Mutations in a nanobody designed against a CFEM domain-containing protein

The target is a CFEM domain-containing protein from the leotiomyceta fungi, and the sequence used may be a single domain of it. The binding site comprises a short strand, the helix that follows it and a loop beyond the helix. No experimental measurements are involved, and all structures and effects on binding are computational predictions.

Target sequence: MKFSTTMIAIAAAGLASAQLPNVPRCSINCFVSALTSDGCSQLLDFKCHCQKPELVTTITPCVEAACGYNDRVSVSNIVVAQCSSAGHPIDIPPVATKA

Starting nanobody: QVQLVETGGGLVQAGGSLRLSCAASGNIFRIYLMGWYRQAPGKQRELVAAILSSGITKYADSVQGRFTISRDNAKNAVYLQMNSLTPEDTAVYFCNAVVLEDPNSGDLYEYWGQGTQVTVSS

Computed backbone of the complex, before any changes:
Amino acid sequence: MKFSTTMIAIAAAGLASAQLPNVPRCSINCFVSALTSDGCSQLLDFKCHCQKPELVTTITPCVEAACGYNDRVSVSNIVVAQCSSAGHPIDIPPVATKA
Amino acid sequence: QVQLVETGGGLVQAGGSLRLSCAASGNIFRIYLMGWYRQAPGKQRELVAAILSSGITKYADSVQGRFTISRDNAKNAVYLQMNSLTPEDTAVYFCNAVVLEDPNSGDLYEYWGQGTQVTVSS
């Protein structure tokens, strides 16, 4: 038995392998805040998060305040893709343009 | 890799207080969240309290007004002051953290401590 395996978080819980998609830096606090308080048992359990009706309504105003238009579009696309991948597709309203 | 070390659990009588501590160490560029979850036997793990890098705090409804989360950024530590404890607070309490290890990757990882038992006797 070899045991530098104590350094491999993968075996422990898959929790160390759970990560956000590469979202814009401006949106990270929005995701951490929204995903922490929605009743799911793990922060990065998107099968759980994508079933919460408040996911979009919680994240949207935060991202609108913190991110510019292109980053808001990226966030929208990432969330749609992530929830579709998790088996719980969602609708997100179009991102408002500044023009 | 990041390690979370919890201390402060134990046995306390109803109405008593306990203070949990958790310190993070390892390959940390930035901590976005530290917090506490708990799991009682036969129940799903639930959020107890969290503190974000912004200073925003979040609490489960069942602990609002009785528990206070705080942090020490210099020590990468988080604390949970638990007052007015009841037997319903009996659970294993887990520290967790959301960490950015490499600023160039943008990848966030969630780490968990080993858990500390809190038992509230009547």

Residues are numbered sequentially along each chain rather than by an antibody scheme. In the starting model, binder Y32, L33, L47 and L52 lie against the target helix, while binder S53 and K58 hydrogen-bond to target N29 and S33, respectively. In CDR3, D107 rests on target Q19, L108 on target L20 and I28, and V98 and E110 on L43 of the target loop. Each mutant is made from, and compared with, the best design so far, called the template. All mutations are in the binder.

The mutant S105->N/G106->E/D107->L/Y109->S leaves predicted binding about the same. Within CDR3, E106 forms a salt bridge with target R25 and S109 a hydrogen bond with target Q19, while N105 and L107 keep their predecessors' contacts. Binder S53 loses its bond to target N29, which may offset the additions. The starting design remains the template.

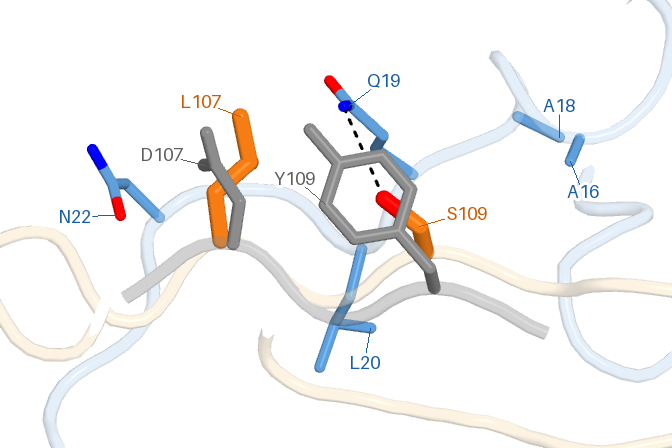
D107->L and Y109->S near target A18, Q19, L20 and N22, with old side chains in gray, new ones in orange and target residues in blue. These views use one predicted model apiece and draw its polar contacts as dashes; the text follows the consensus of the predictions, so the two can differ.

G106->N gives a predicted gain. The glycine only grazes target N22, whereas the asparagine hydrogen-bonds to the backbone of target V23 and both bonds to and rests against target R25. The backbone of binder S105 also acquires a bond to that arginine. An amide can both donate and accept hydrogen bonds, which probably suits this junction of strand and helix. The mutant becomes the template.

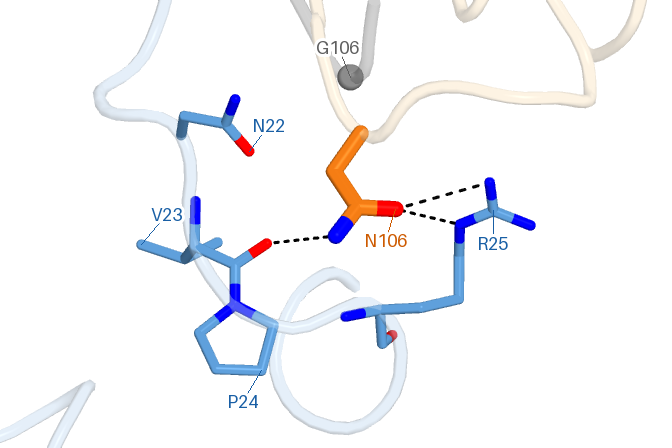
G106->N beside target N22, V23, P24 and R25.

F29->Y, in CDR1, is predicted to be neutral and is not kept. The phenylalanine has no lasting contact with the target, and the tyrosine only brushes target R25, apparently too lightly to matter.

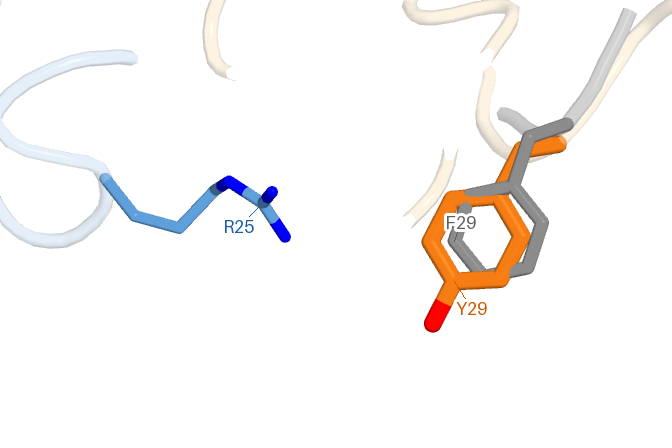
F29->Y with target R25.

T57->L/V99->G produces a large predicted gain. Neither position, in CDR2 and CDR3 respectively, holds a steady target contact before or after. Elsewhere, binder L33 reaches target L43, binder L52 reaches target V32, and framework R45 bonds to the backbone of target S41. Binder N106 gives up its bond to target V23 and its packing on target R25, and binder D107 loses a bond to target Q19. The effect seems indirect, perhaps because glycine lets CDR3 settle differently, but neither mutation is tested alone. Both are carried forward.

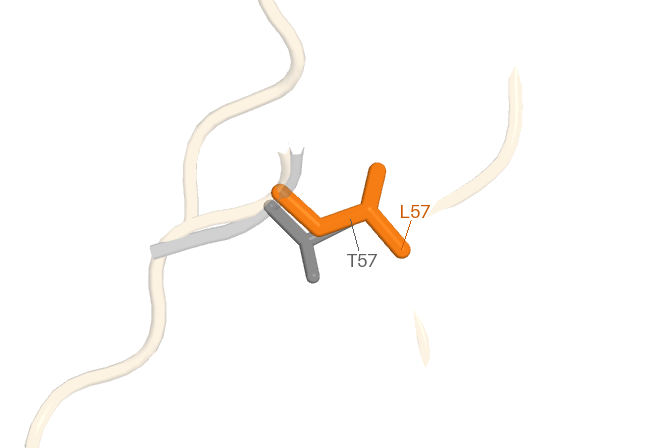
T57->L, with no target residue near enough to be drawn.

With F29->Y/N104->S, predicted binding is essentially unchanged. Old and new side chains alike merely skim target R25, and binder Y109 loses its hydrogen bond to target Q19 at no evident cost. The template stays.

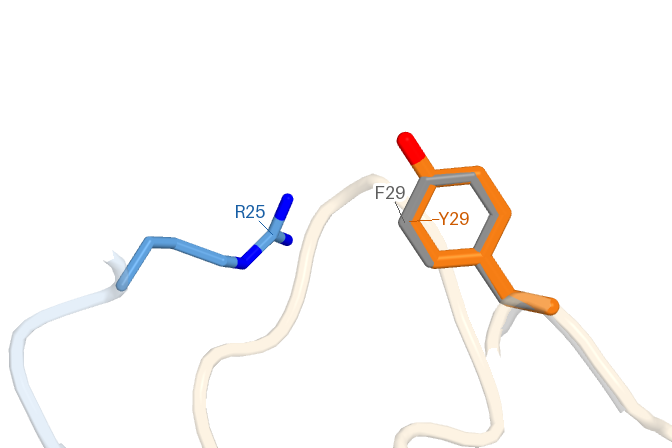
F29->Y near target R25, with the old binder superposed on the new pose.

Y32->W/L52->Y/K58->T/D102->Y causes a large predicted loss. In the template, Y32 lies on target I28, L52 covers target V32 and S33, and K58 bonds to target S33 and S37, while D102 is peripheral. The mutant cannot be placed reliably, so its contacts are unknown. Larger rings may crowd the helix, but no single mutation can be blamed.

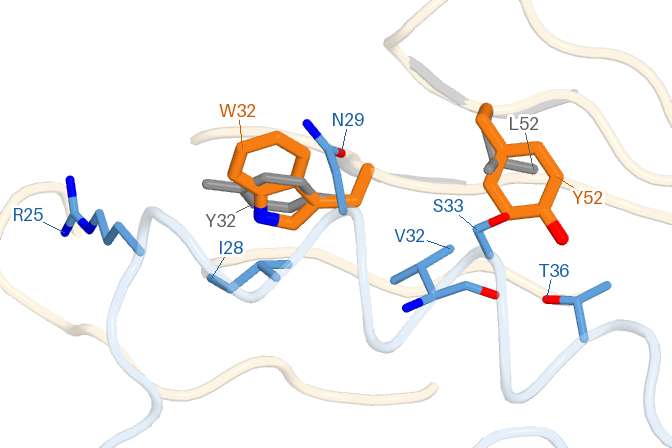
Y32->W and L52->Y overlaid on the template's pose, near target I28, N29, V32 and S33.

A large predicted loss also follows Y32->F/L100->H/D107->Y/Y109->I, again without a dependable model of the complex. Besides removing the Y32 hydroxyl, these mutations replace L100, which lies against target R25 and I28, and D107 and Y109, which bond to the target at the N22 backbone and at Q19. Altering so much of CDR3 plausibly loosens its fit along the strand and helix.

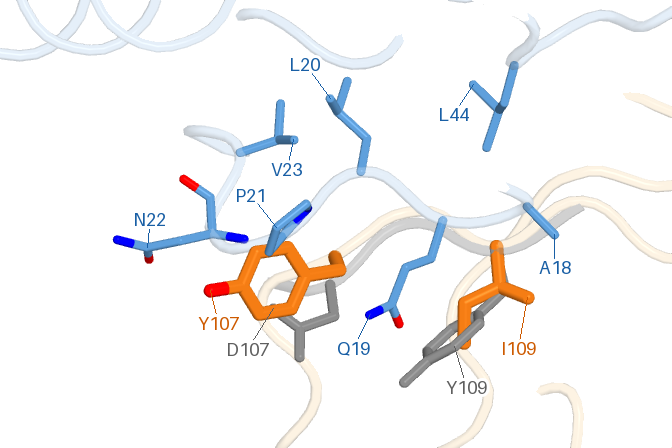
D107->Y and Y109->I overlaid on the template's pose, along target A18 to V23.

For Y32->F/V98->D/D102->S/E110->D, the result is a large predicted loss. In the template, V98 packs against target L43, and E110 lies along the same loop, bonding to the backbone of target L43 and L44. No trustworthy pose emerges for the mutant. A charge beside a leucine and a shorter reach at position 110 are both possible causes.

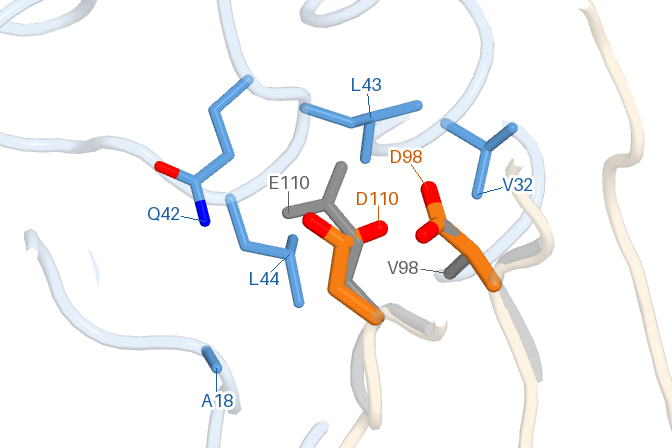
E110->D and V98->D overlaid on the template's pose, near target V32, Q42, L43 and L44.

F29->I/L33->G/V98->G/L100->V leads to a large predicted loss, and the binding geometry is unresolved. Binder F29 is marginal in the template, but L33, V98 and L100 together cover target I28, V32, T36 and L43. Trimming them all at once probably leaves too little nonpolar surface to match this patch.

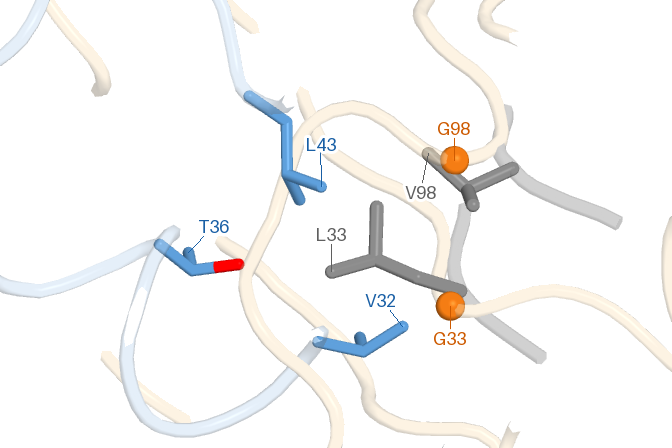
L33->G and V98->G overlaid on the template's pose, near target V32, T36 and L43.

D102->S makes no appreciable predicted difference and is not adopted. Aspartate and serine both sit at the fringe of target R25, so the negative charge here appears to contribute little.

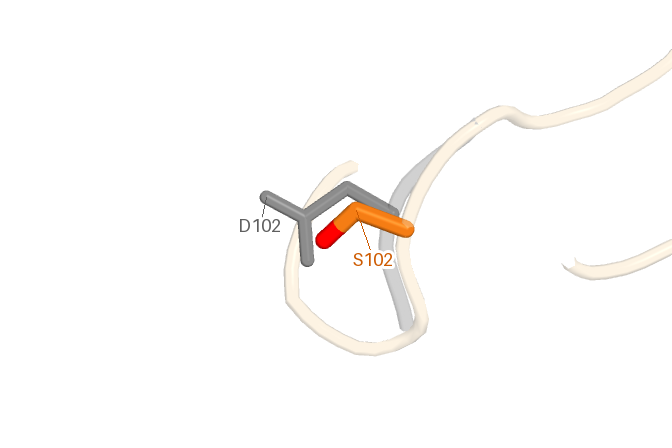
D102->S, with no target residue within drawing range.

E110->I on its own brings a large predicted loss. Isoleucine keeps the main-chain bond to target A18 and packs against target L20 and L44, but it cannot reproduce the glutamate's hydrogen bonds to the backbone of target L43 and L44. The pose shifts, and although CDR3 picks up other contacts, framework Y37 and R45 lose theirs with target S41. The glutamate therefore seems to anchor the nanobody to the target loop.

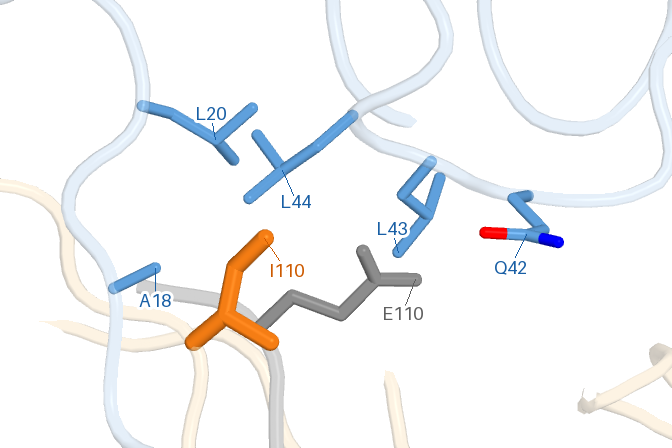
E110->I among target A18, L20, Q42, L43 and L44.

L33->G alone is about neutral in the predictions. The leucine's packing on target V32, T36 and L43 disappears, while binder S53 regains its hydrogen bond to target N29, possibly in compensation. This side chain is thus dispensable when its neighbors are intact. The template is unchanged.

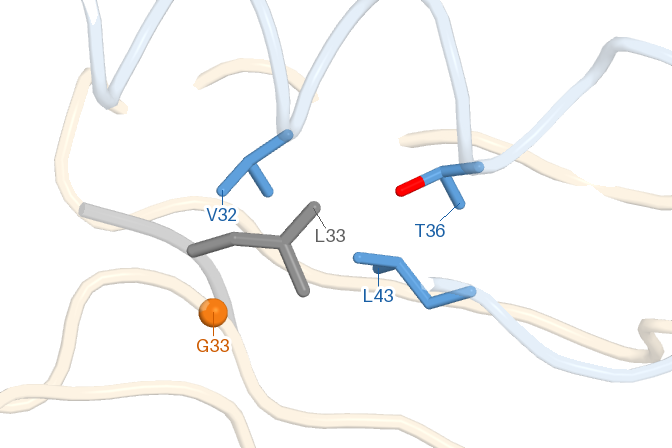
L33->G opposite target V32, T36 and L43.

L52->Y/D102->H/Y109->N/E110->S shows a large predicted loss. Y52 still meets target V32 and adds a bond to target T36, H102 stays peripheral, and N109 keeps a bond to target Q19. S110, however, lacks the bonds to the target loop backbone, and binder R45 and K58 lose their bonds to the backbone of target S41 and S33. The resemblance to E110->I points to position 110, although the other mutations may contribute.

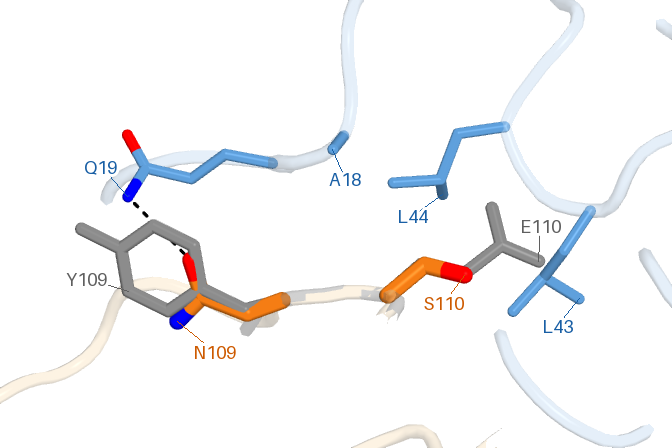
E110->S and Y109->N near target A18, Q19, L43 and L44, with the old binder superposed on the new pose.

F29->Y/L33->G/N96->Q/Y109->K yields a predicted gain. Q96 just reaches target L43, where the asparagine had no steady contact, and K109 lies against target Q19 without the tyrosine's hydrogen bond. Y29 remains marginal, the L33 packing again gives way to a bond between binder S53 and target N29, and binder E110 stops packing on target Q42. Since F29->Y and L33->G are each neutral alone, the gain may come from Q96, K109 or the combination, but the contacts do not clearly explain it. This mutant is the new template.

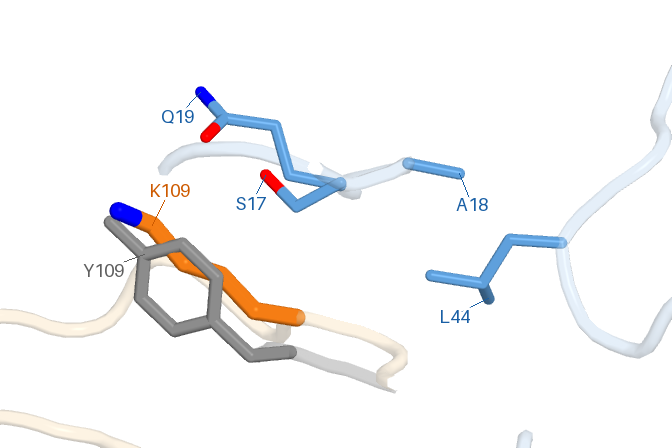
Y109->K beside target S17, A18, Q19 and L44.

Against it, Y32->F/K58->T/P103->L/E110->D gives a large predicted loss. F32 still rests on target I28, and L103 retains the backbone bond to target R25. T58 loses the lysine's contacts with target S33, T36 and S37, and binder S53 releases target N29. D110 gains a main-chain bond to target S17 but no longer bonds to target Q42, L43 or L44. Aspartate has the same charge as glutamate and may simply be too short, though its effect is not isolated.

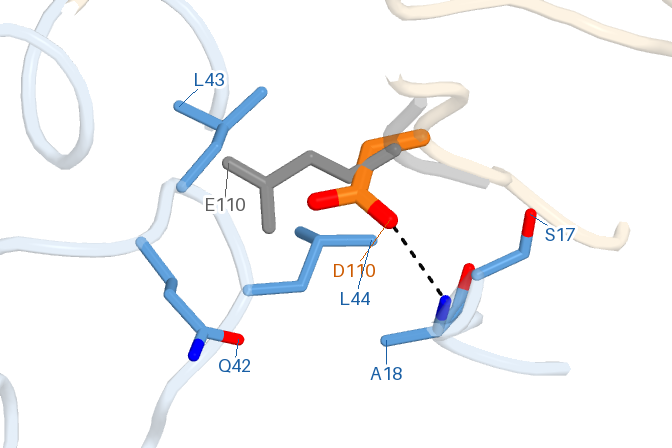
E110->D among target S17, A18, Q42, L43 and L44.

L100->W/P103->Q results in a large predicted loss, with no reliable placement on the target. In the template, L100 fits against target R25 and I28, and the P103 backbone bonds to the same arginine. Tryptophan may be too bulky for that space, or removing proline may relax the loop.

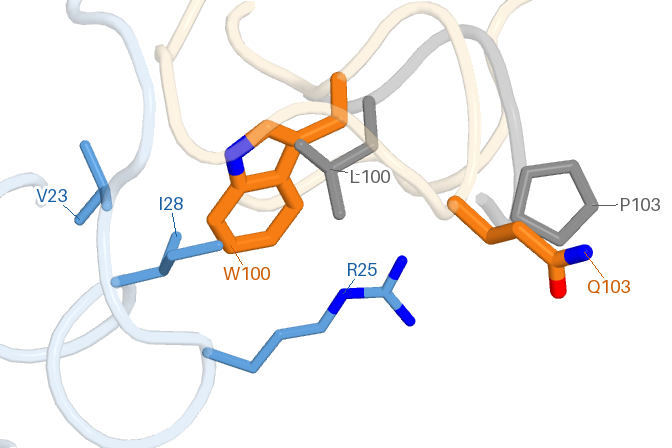
L100->W and P103->Q overlaid on the template's pose, near target V23, R25 and I28.

Y29->I/N106->E carries a predicted loss. E106 preserves the main-chain bonds to target N22 and V23 but, despite its complementary charge, loses the asparagine's hydrogen bond to target R25. I29 gives up a glancing contact with that arginine, and binder K58 loses a bond to target S33. A preference for the shorter amide at position 106 would fit the earlier mutants, although position 29 may share the responsibility.

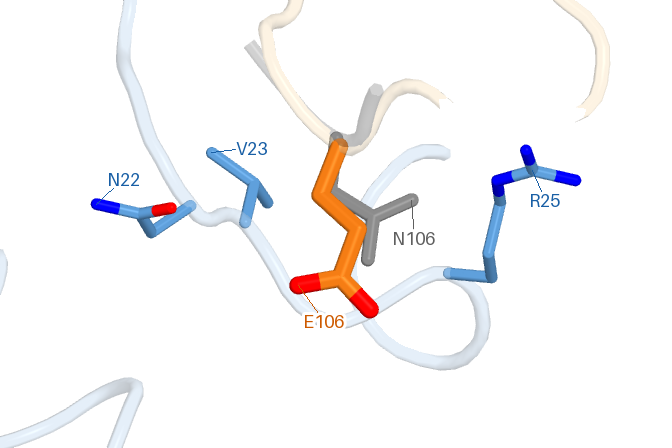
N106->E beside target N22, V23 and R25.

Predicted binding holds roughly level with Y29->W/K58->E, which is not retained. W29 packs against target R25, and binder R30 no longer places its positive charge near that residue. E58 touches target T36 but loses the lysine's bonds to target S33 and S37. Either these effects cancel or those bonds matter less than they appear to.

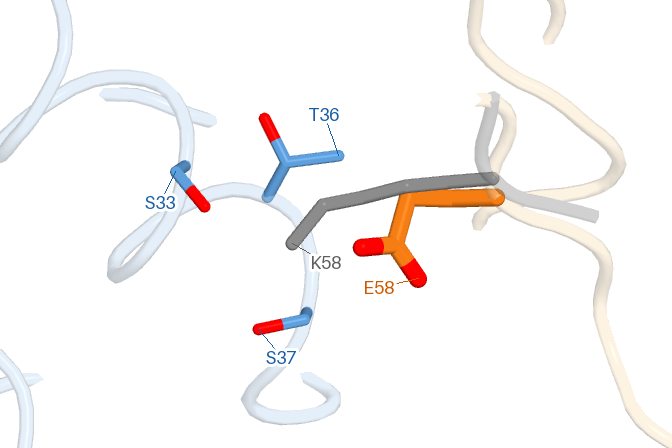
K58->E facing target S33, T36 and S37.

Y29->F/D102->Y/D107->F/L108->K incurs a large predicted loss and leaves the pose uncertain. Positions 29 and 102 are peripheral in the template, whereas D107 bonds to the backbone of target N22, and L108 pairs with the main chain of target L20 while packing on target I28. Removing the aspartate's bond and putting a charge against the isoleucine are the likelier causes.

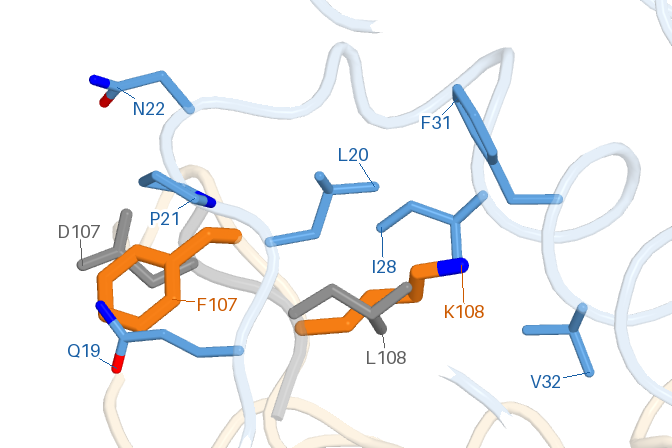
L108->K and D107->F overlaid on the template's pose, near target L20, P21, N22 and I28.

The best design overall is F29->Y/L33->G/T57->L/N96->Q/V99->G/G106->N/Y109->K, which shows a large predicted gain over the start and has a confidently modelled interface.

Final nanobody: QVQLVETGGGLVQAGGSLRLSCAASGNIYRIYGMGWYRQAPGKQRELVAAILSSGILKYADSVQGRFTISRDNAKNAVYLQMNSLTPEDTAVYFCQAVGLEDPNSNDLKEYWGQGTQVTVSS

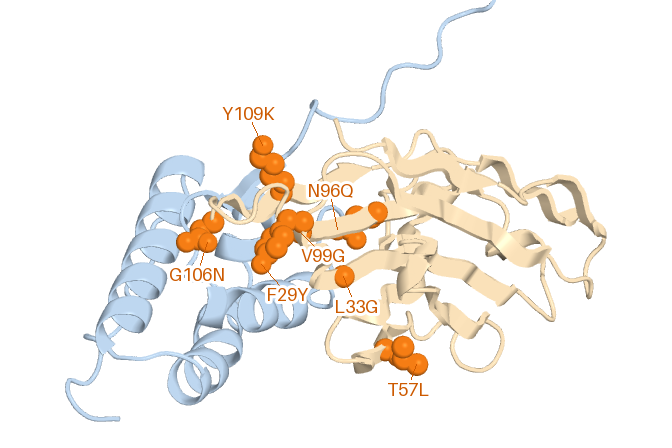
The final complex, with the target in pale blue, the binder in pale orange and side chains that differ from the start as orange spheres.

The predictions favor a binder whose CDR3 pairs with the target backbone between A18 and V23 and carries a suitable polar side chain at each end. The best-supported choices, each tested by a single mutation, are glutamate at binder position 110, reaching the backbone of target L43 and L44, and asparagine at 106, bonding to target R25. Combined mutants suggest keeping binder D107 and the medium-sized nonpolar residues V98, L100 and L108, which cover target I28, V32 and L43. Binder Y32, L47, L52, S53 and K58 line the helix, and framework Y37, R45 and W112 meet target S41 and Q42. The binder pair L57 and G99 is favored without direct contact, and Q96 and K109 are favored as part of a combination.

Binder positions 29, 33 and 102 tolerate the single substitutions tried. The predictions disfavor a nonpolar residue at 110 and, on the weaker evidence of combined mutants, a shorter one there, charges at 98 or 108, bulkier rings against the helix, and stripping several nonpolar side chains at once.